Side-chain replacements in a minibinder against ribonuclease VapC

The starting design is a 66-residue minibinder that lies with its first helix against a mostly helical surface of ribonuclease VapC from a Deltaproteobacteria bacterium. All structures and effects described here come from computational prediction, and none has been measured.

Target sequence: MTFDTIEDGATVFIDANVFIYHFTGTSSECTQLLAHCESGRLHGVTSALVLAEVCHRLMTIEAVERKLVPARNVVRKLTRRPDLIRQLSTYETAIESIPAMGIEVSGLSWEIVMNGLRLQRRYGLLTNDSLIIAAMLHSGIRLLATADRRLAAIDEIETLMPNHIR

Starting binder sequence: NPPDFPPLLRGVLNFMVRRIILEHRRRYGDRPPTRAEAEAELRRRLREKEIPAPPELIDYVLAQHF

Structure prediction before any mutation:
Amino acid sequence: MTFDTIEDGATVFIDANVFIYHFTGTSSECTQLLAHCESGRLHGVTSALVLAEVCHRLMTIEAVERKLVPARNVVRKLTRRPDLIRQLSTYETAIESIPAMGIEVSGLSWEIVMNGLRLQRRYGLLTNDSLIIAAMLHSGIRLLATADRRLAAIDEIETLMPNHIR
Amino acid sequence: NPPDFPPLLRGVLNFMVRRIILEHRRRYGDRPPTRAEAEAELRRRLREKEIPAPPELIDYVLAQHF
Repeated sequence: MTFDTIEDGATVFIDANVFIYHFTGTSSECTQLLAHCESGRLHGVTSALVLAEVCHRLMTIEAVERKLVPARNVVRKLTRRPDLIRQLSTYETAIESIPAMGIEVSGLSWEIVMNGLRLQRRYGLLTNDSLIIAAMLHSGIRLLATADRRLAAIDEIETLMPNHIR
Repeated sequence: NPPDFPPLLRGVLNFMVRRIILEHRRRYGDRPPTRAEAEAELRRRLREKEIPAPPELIDYVLAQHF
């Protein structure tokens, strides 16, 4: 299903790639979805885990974009150069913009981790994906906005994907 | 053809301009800023946040909103 099918007033869980594609201009549909969360047309929810992933991904994108490290082995190179990490600023401003979108942030609990293990076994999910699904189900949320096709096979949720990724 | 600007920097500048416009409208009875007012405020925020942005990118982003 696509983002266009979401009814006004619906609650939607936002995956990391939606934020990332918005901030990098990769998907206008992701930008529009987030704009609907900001306007209050939709109720957006995400996880602290998702935000940590967005933060990590955007900082590495900035480092490559500014040519501080080459695109290969970015994390390894940044790990050895904390001075370069301290120079990054653009990713911080991107992260700081998220509260203005009106998106609610959920925490993680040991119960969510344990429920995630059951989802890993049932669906063969990697851990971070299982935690996202467990977190949204813990909050009673069935709609997931993501560009990840692998999550579409999960029975307990409805996955909504952008039509066009650049 | 549009210039090949760094995607993340361009996206952040677009967000900053949108916030400047929204905040100005809230403060001044739904009146948007002029382009000159928005540019001055954008440059101020970029200095505060230590974000280096080429002048041509700043002009490009403002043109998308004004």

Binder Leu8, near the start of that helix, sits among target Phe23, Leu58, Ile61, Glu62 and Thr90. Farther along, binder Val12, Phe15 and Met16 face the target stretch from Thr90 to Ser97, and binder Arg18 and Arg19 pair with target Glu38. Binder Lys49 ends the second helix and, with the following loop, covers target Ser89, Thr90, Thr93 and Glu96. All replacements are in the binder, and residues belong to the binder unless labelled as the target's.

Step 1. p.Leu22Arg replaces a first-helix leucine that only grazes target Glu38. According to the structural model, it leaves binding essentially unaffected, and it is not kept. Arg22 forms a salt bridge with target Glu38, but Arg18 loses its own, and Lys49 slips off target Thr93. One bridge seems simply to be traded for another.

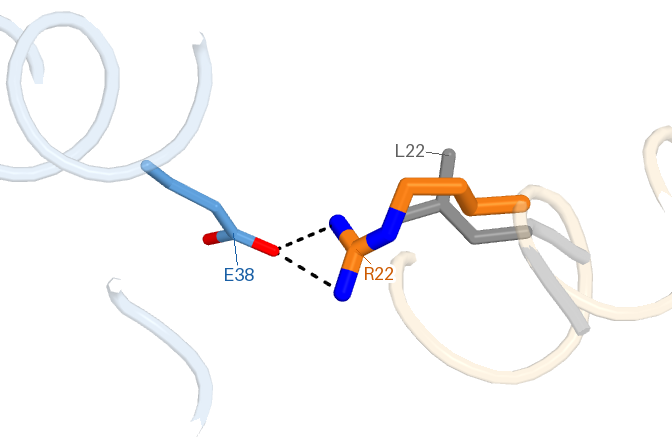
p.Leu22Arg beside target Glu38, with the old side chain gray, the new one orange and target residues blue, as in all close-ups. Throughout, dashed lines are the polar contacts of just the one model drawn; the text goes by what most predictions agree on, which may be fewer bonds.

Step 2. p.Leu8Tyr alters the leucine enclosed by target Phe23, Leu58, Ile61, Glu62 and Thr90, whose backbone also hydrogen-bonds to target Glu65. The predicted interaction suffers greatly, and Leu8 stays. The variant cannot be placed reliably on the target. A rigid ring with a polar tip is probably a poor match for a largely hydrophobic pocket that accommodates a compact, branched side chain.

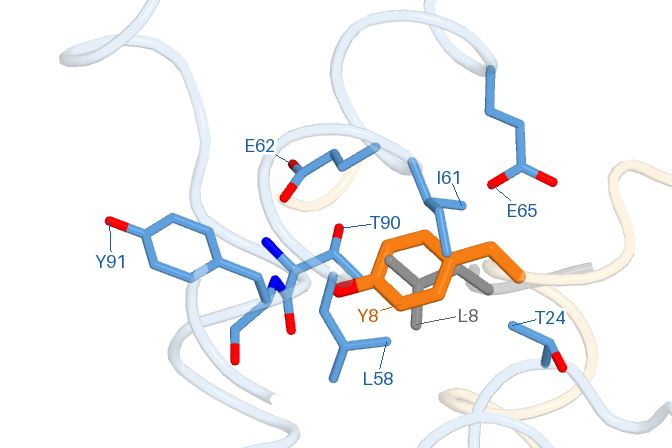
p.Leu8Tyr among target Thr24, Leu58, Ile61, Glu62, Glu65, Thr90 and Tyr91.

Step 3. p.Leu8Arg puts a long, charged side chain in place of the same pocket leucine. The modelled grip on the target loosens sharply, and the replacement is dropped. No dependable binding arrangement emerges. Although target Glu62 and Glu65 are close, they apparently cannot offset the cost of putting a charge among hydrophobic side chains. Like tyrosine, arginine is also larger than leucine.

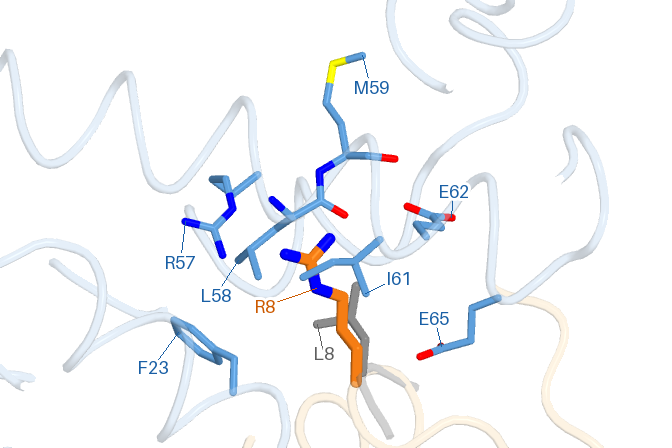
p.Leu8Arg, laid onto the earlier design's pose, with target Phe23, Arg57, Leu58, Met59, Ile61, Glu62 and Glu65.

Step 4. p.Lys49Leu removes the second-helix lysine that lies against target Thr93 and pairs with target Glu96. It makes predicted binding much weaker, so Lys49 is retained. The position of the variant is uncertain. Leucine offers a hydrocarbon surface but no charge, which suggests that the salt bridge is the important part of what lysine provides.

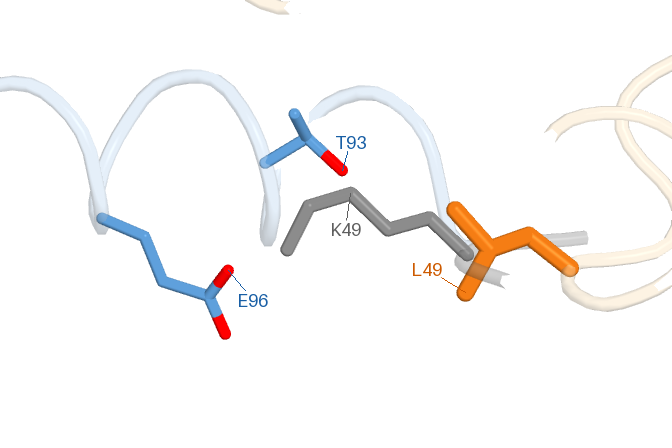
p.Lys49Leu near target Thr93 and Glu96.

Step 5. p.Leu8Tyr+p.Arg19Asp changes both the pocket leucine and a first-helix arginine paired with target Glu38. In the prediction, the combination appears to impair binding severely, and neither replacement is kept. There is no trustworthy pose to inspect. Aspartate could repel target Glu38, but p.Leu8Tyr causes a large loss by itself, so the effect of Asp19 remains unknown.

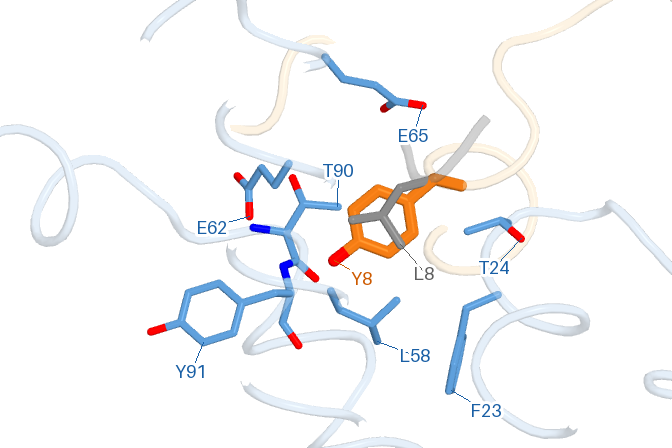
p.Leu8Tyr, from the double variant, among target Phe23, Thr24, Leu58, Glu62, Glu65, Thr90 and Tyr91.

Step 6. p.Met16His replaces a first-helix methionine resting against target Thr93. The result is a decline in predicted binding, and Met16 stays. The variant finds no convincing placement. Flexible, nonpolar methionine may mould itself to the threonine in a way that a stiffer, more polar imidazole ring cannot.

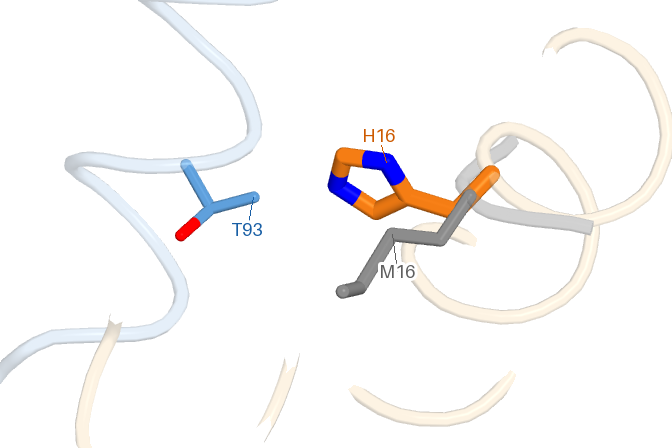
p.Met16His next to target Thr93.

Step 7. p.Pro52Gln alters a loop proline in marginal contact with target Arg66 and Ser89. According to the structural model, binding is practically unchanged, and the replacement is not adopted. Gln52 makes no lasting contact with the target, and Lys49 loses touch with target Thr93. Position 52 seems peripheral enough to accept either residue.

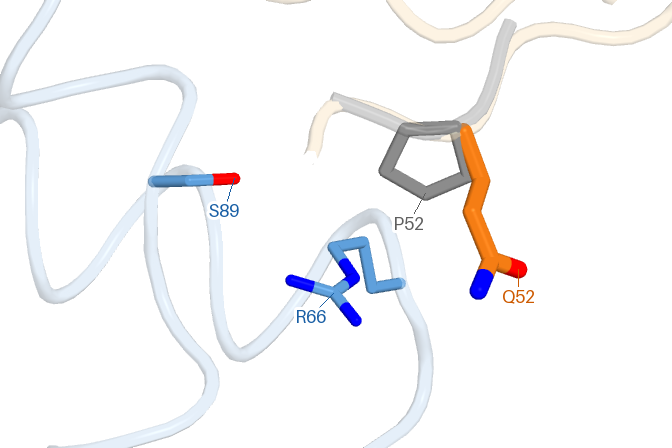
p.Pro52Gln near target Arg66 and Ser89.

Step 8. p.Arg10Glu+p.Lys49Glu reverses the charge of a first-helix arginine that brushes target Thr24 and Gly25, and of the lysine that meets target Thr93 and Glu96. The computed interaction suffers, and both original residues remain. The new contacts cannot be assigned with confidence. Glu49 cannot pair with target Glu96 and may repel it, in keeping with the need for positive charge inferred in step 4, but the share of Glu10 cannot be separated.

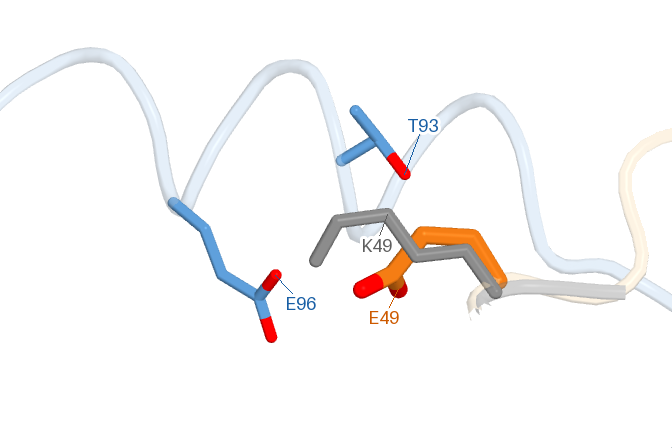
p.Lys49Glu, from the double variant, near target Thr93 and Glu96.

Step 9. p.Ile51Tyr enlarges a loop residue nestled against target Ser89, Thr90 and Thr93. The predicted grip loosens, so Ile51 is kept. The model does not settle on a pose. Tyrosine may be too bulky to lie against these small side chains without displacing the loop, including the neighbouring Glu50, whose backbone hydrogen-bonds to target Ser89.

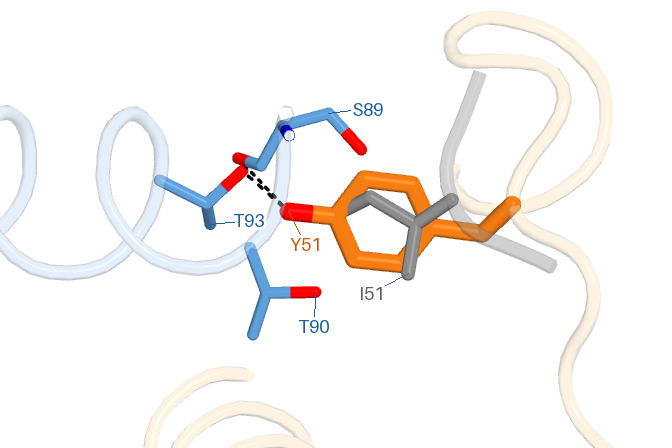
p.Ile51Tyr against target Ser89, Thr90 and Thr93.

Step 10. p.Phe15Gly removes a first-helix aromatic ring that touches target Ser97. It makes predicted binding stronger, and the variant becomes the best design so far. Gly15 has no persistent contact with the target, and Lys49 no longer rests on target Thr93. The contacts do not explain the gain, which is also surprising because glycine generally destabilizes helices.

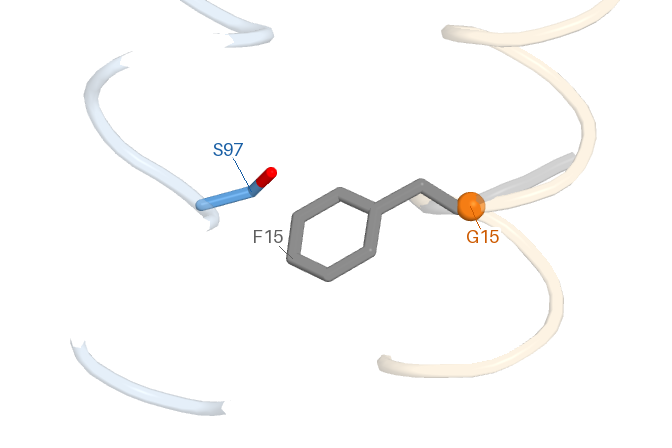
p.Phe15Gly opposite target Ser97.

Step 11. p.Pro6Val+p.Ile51Arg changes a proline in the N-terminal loop that leans on target Glu65, and the isoleucine beside target Ser89, Thr90 and Thr93. The pair appears, in the model, to impair binding heavily, and it is discarded. No reliable complex is obtained. Arginine, like tyrosine in step 9, may be too large for position 51, but losing the backbone rigidity of Pro6 could also contribute.

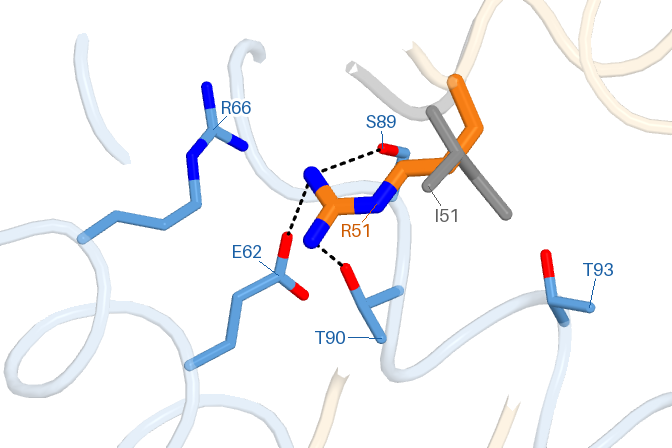
p.Ile51Arg, from the double variant, with target Glu62, Arg66, Ser89, Thr90 and Thr93.

Step 12. p.Gly11Gln adds a side chain at a first-helix position that has only a glancing contact with target Phe23. What follows is an improvement in predicted binding, and Gln11 joins Gly15 in the best design so far. Gln11 hydrogen-bonds to the backbone of target His22 and lies against target Phe23 and Gly25, while Leu22 settles against target Glu38. Glutamine probably fills unused space and supplies a partner for a polar backbone group; it also favors a helix more than glycine does.

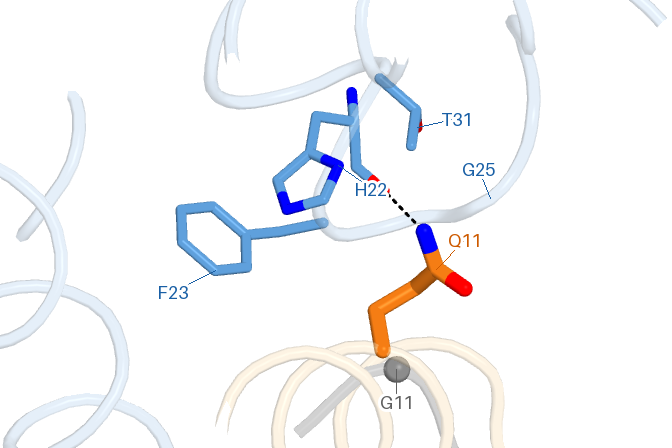
p.Gly11Gln with target His22, Phe23, Gly25 and Thr31.

Step 13. p.Gly15Phe+p.Leu22Arg restores the ring at position 15, where glycine has no regular target partner, and replaces the leucine now touching target Glu38. According to the structural model, the pair increases binding, and both replacements are carried forward. Phe15 lies across target Ser97 and Ala100, and Arg22 forms a salt bridge with target Glu38. The Leu8 backbone gains a hydrogen bond to the backbone of target Phe23, and Pro52 meets target Arg66. Meanwhile, Arg19 gives up its bridge, Gln11 leaves target Gly25, and Ile51 leaves target Thr93. Neither replacement can be credited alone. Since Arg22 was neutral in step 1 and removing Phe15 helped in step 10, their value may depend on each other or on Gln11.

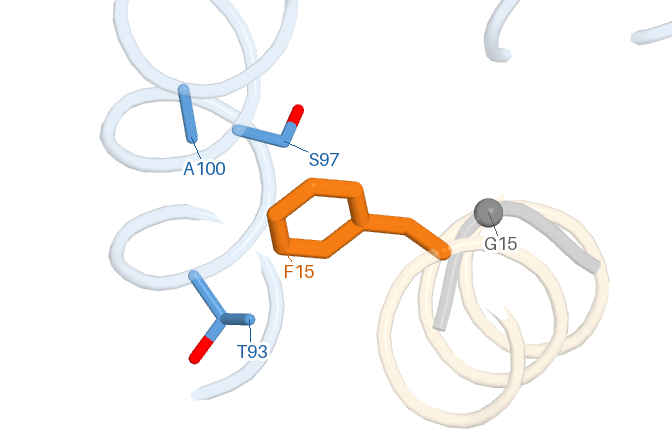
p.Gly15Phe, from the double variant, facing target Thr93, Ser97 and Ala100.

Step 14. p.Lys49Arg exchanges one basic residue for another where lysine contacts target Thr93 and Glu96. The modelled interaction is largely unaffected, and Lys49 stays. Arg49 preserves the salt bridge with target Glu96 and hydrogen-bonds to target Thr93. Taken with the leucine and glutamate variants, this suggests that a long, positively charged side chain matters more than its exact identity.

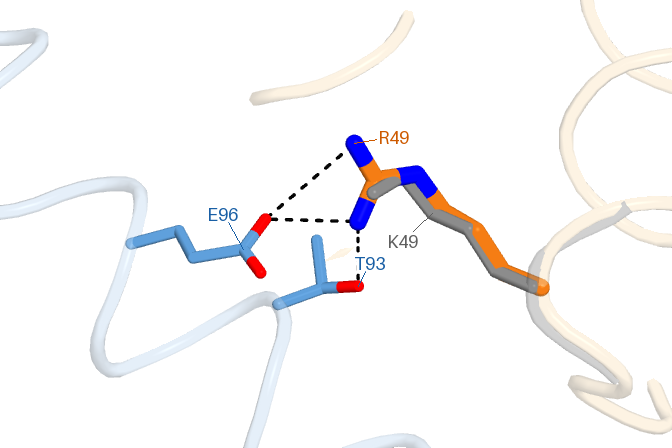
p.Lys49Arg with target Thr93 and Glu96.

Step 15. p.Arg19Phe replaces an arginine that now only skims target Ala100. The predicted grip neither tightens nor loosens appreciably, and the change is not kept. Phe19 makes no sustained contact with the target. With Arg18 and Arg22 attending to target Glu38, position 19 seems to have little left to do.

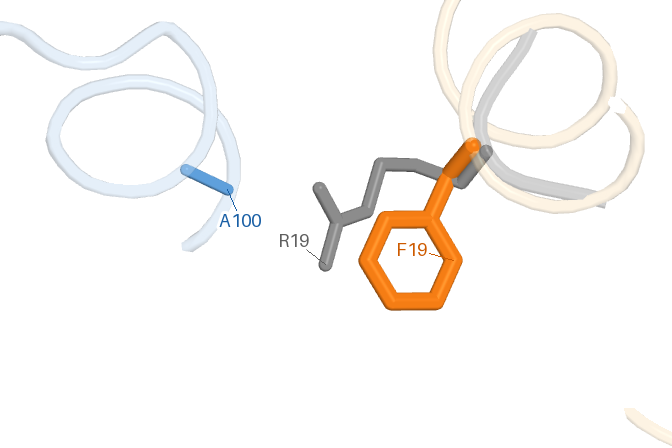
p.Arg19Phe near target Ala100.

Step 16. p.Arg18Gln neutralizes a first-helix arginine that forms a salt bridge with target Glu38. It makes computed binding far weaker, and Arg18 is retained. Gln18 does not engage the target, and other contacts shift. Leu8 loses its backbone hydrogen bond to target Phe23, Phe15 moves from target Ser97 to target His22, and Gln11 trades its packing against target His22 for target Thr24 and Gly25. Arg22 alone seems unable to hold the helix in place. The Arg18 bridge was lost harmlessly in step 1, perhaps because its charge remained and Arg19 still accompanied Arg22 at the glutamate.

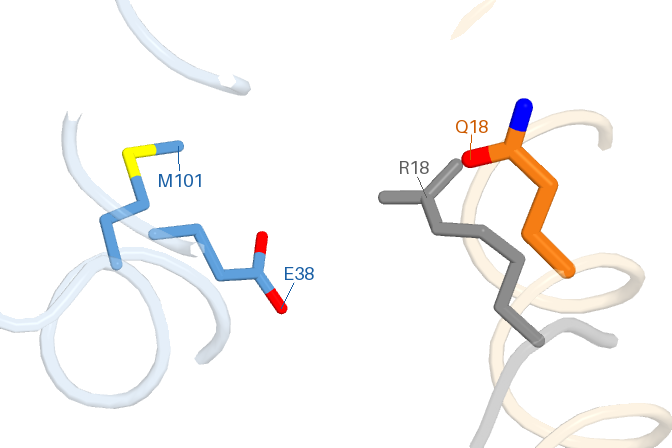
p.Arg18Gln with target Glu38 and Met101.

Step 17. p.Arg19Phe+p.Gln64Asn changes the arginine at the fringe of target Ala100 and shortens a third-helix glutamine that has no consistent target contact. In the model, the pair appears to have almost no effect on binding, and it is not adopted. Neither new side chain engages the target, which agrees with step 15 and suggests that both positions lie outside the working interface.

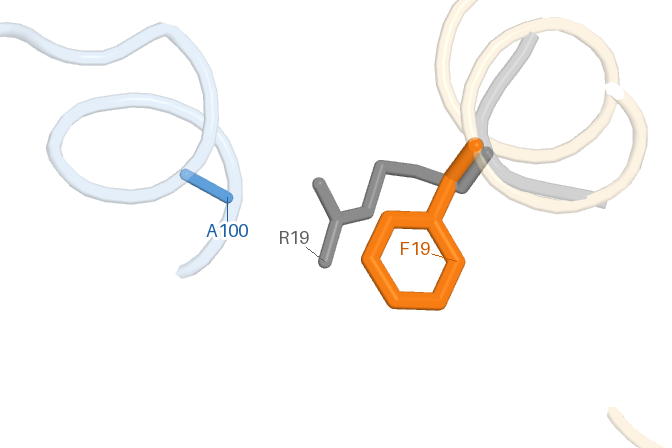
p.Arg19Phe, from the double variant, near target Ala100.

The best design overall is that of step 13. It differs from the start by p.Gly11Gln+p.Leu22Arg, with Phe15 removed and then restored. Its interface is modelled with confidence, and its predicted binding is far stronger than that of the starting design.

Final binder sequence: NPPDFPPLLRQVLNFMVRRIIREHRRRYGDRPPTRAEAEAELRRRLREKEIPAPPELIDYVLAQHF

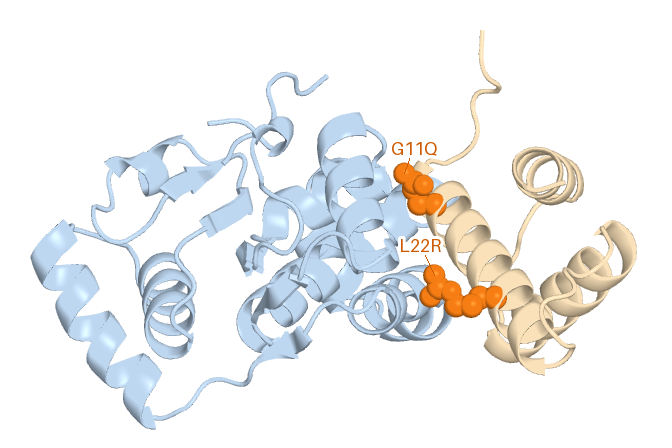
The final complex, with the target pale blue, the binder pale orange and the side chains that differ from the start as orange spheres.

For this target, the predictions favor a first helix anchored by a compact hydrophobic residue, Leu8, in the pocket around target Phe23, Leu58 and Ile61, with Gln11 reaching the backbone of target His22. Nonpolar Val12, Met16 and Ile51 cover the patch around target Thr90 and Thr93. Phe15 adds contact with target Ser97 and Ala100, although its benefit appears to depend on context. Positive charge is favored opposite two acidic residues: Arg18, accompanied by Arg22, at target Glu38, and lysine or arginine at position 49 for target Glu96. Positions 19, 52 and 64 look tolerant in the settings tested. The predictions argue against bulky or charged residues at position 8, histidine at 16, large side chains at 51, and loss of the positive charge at 18 or 49.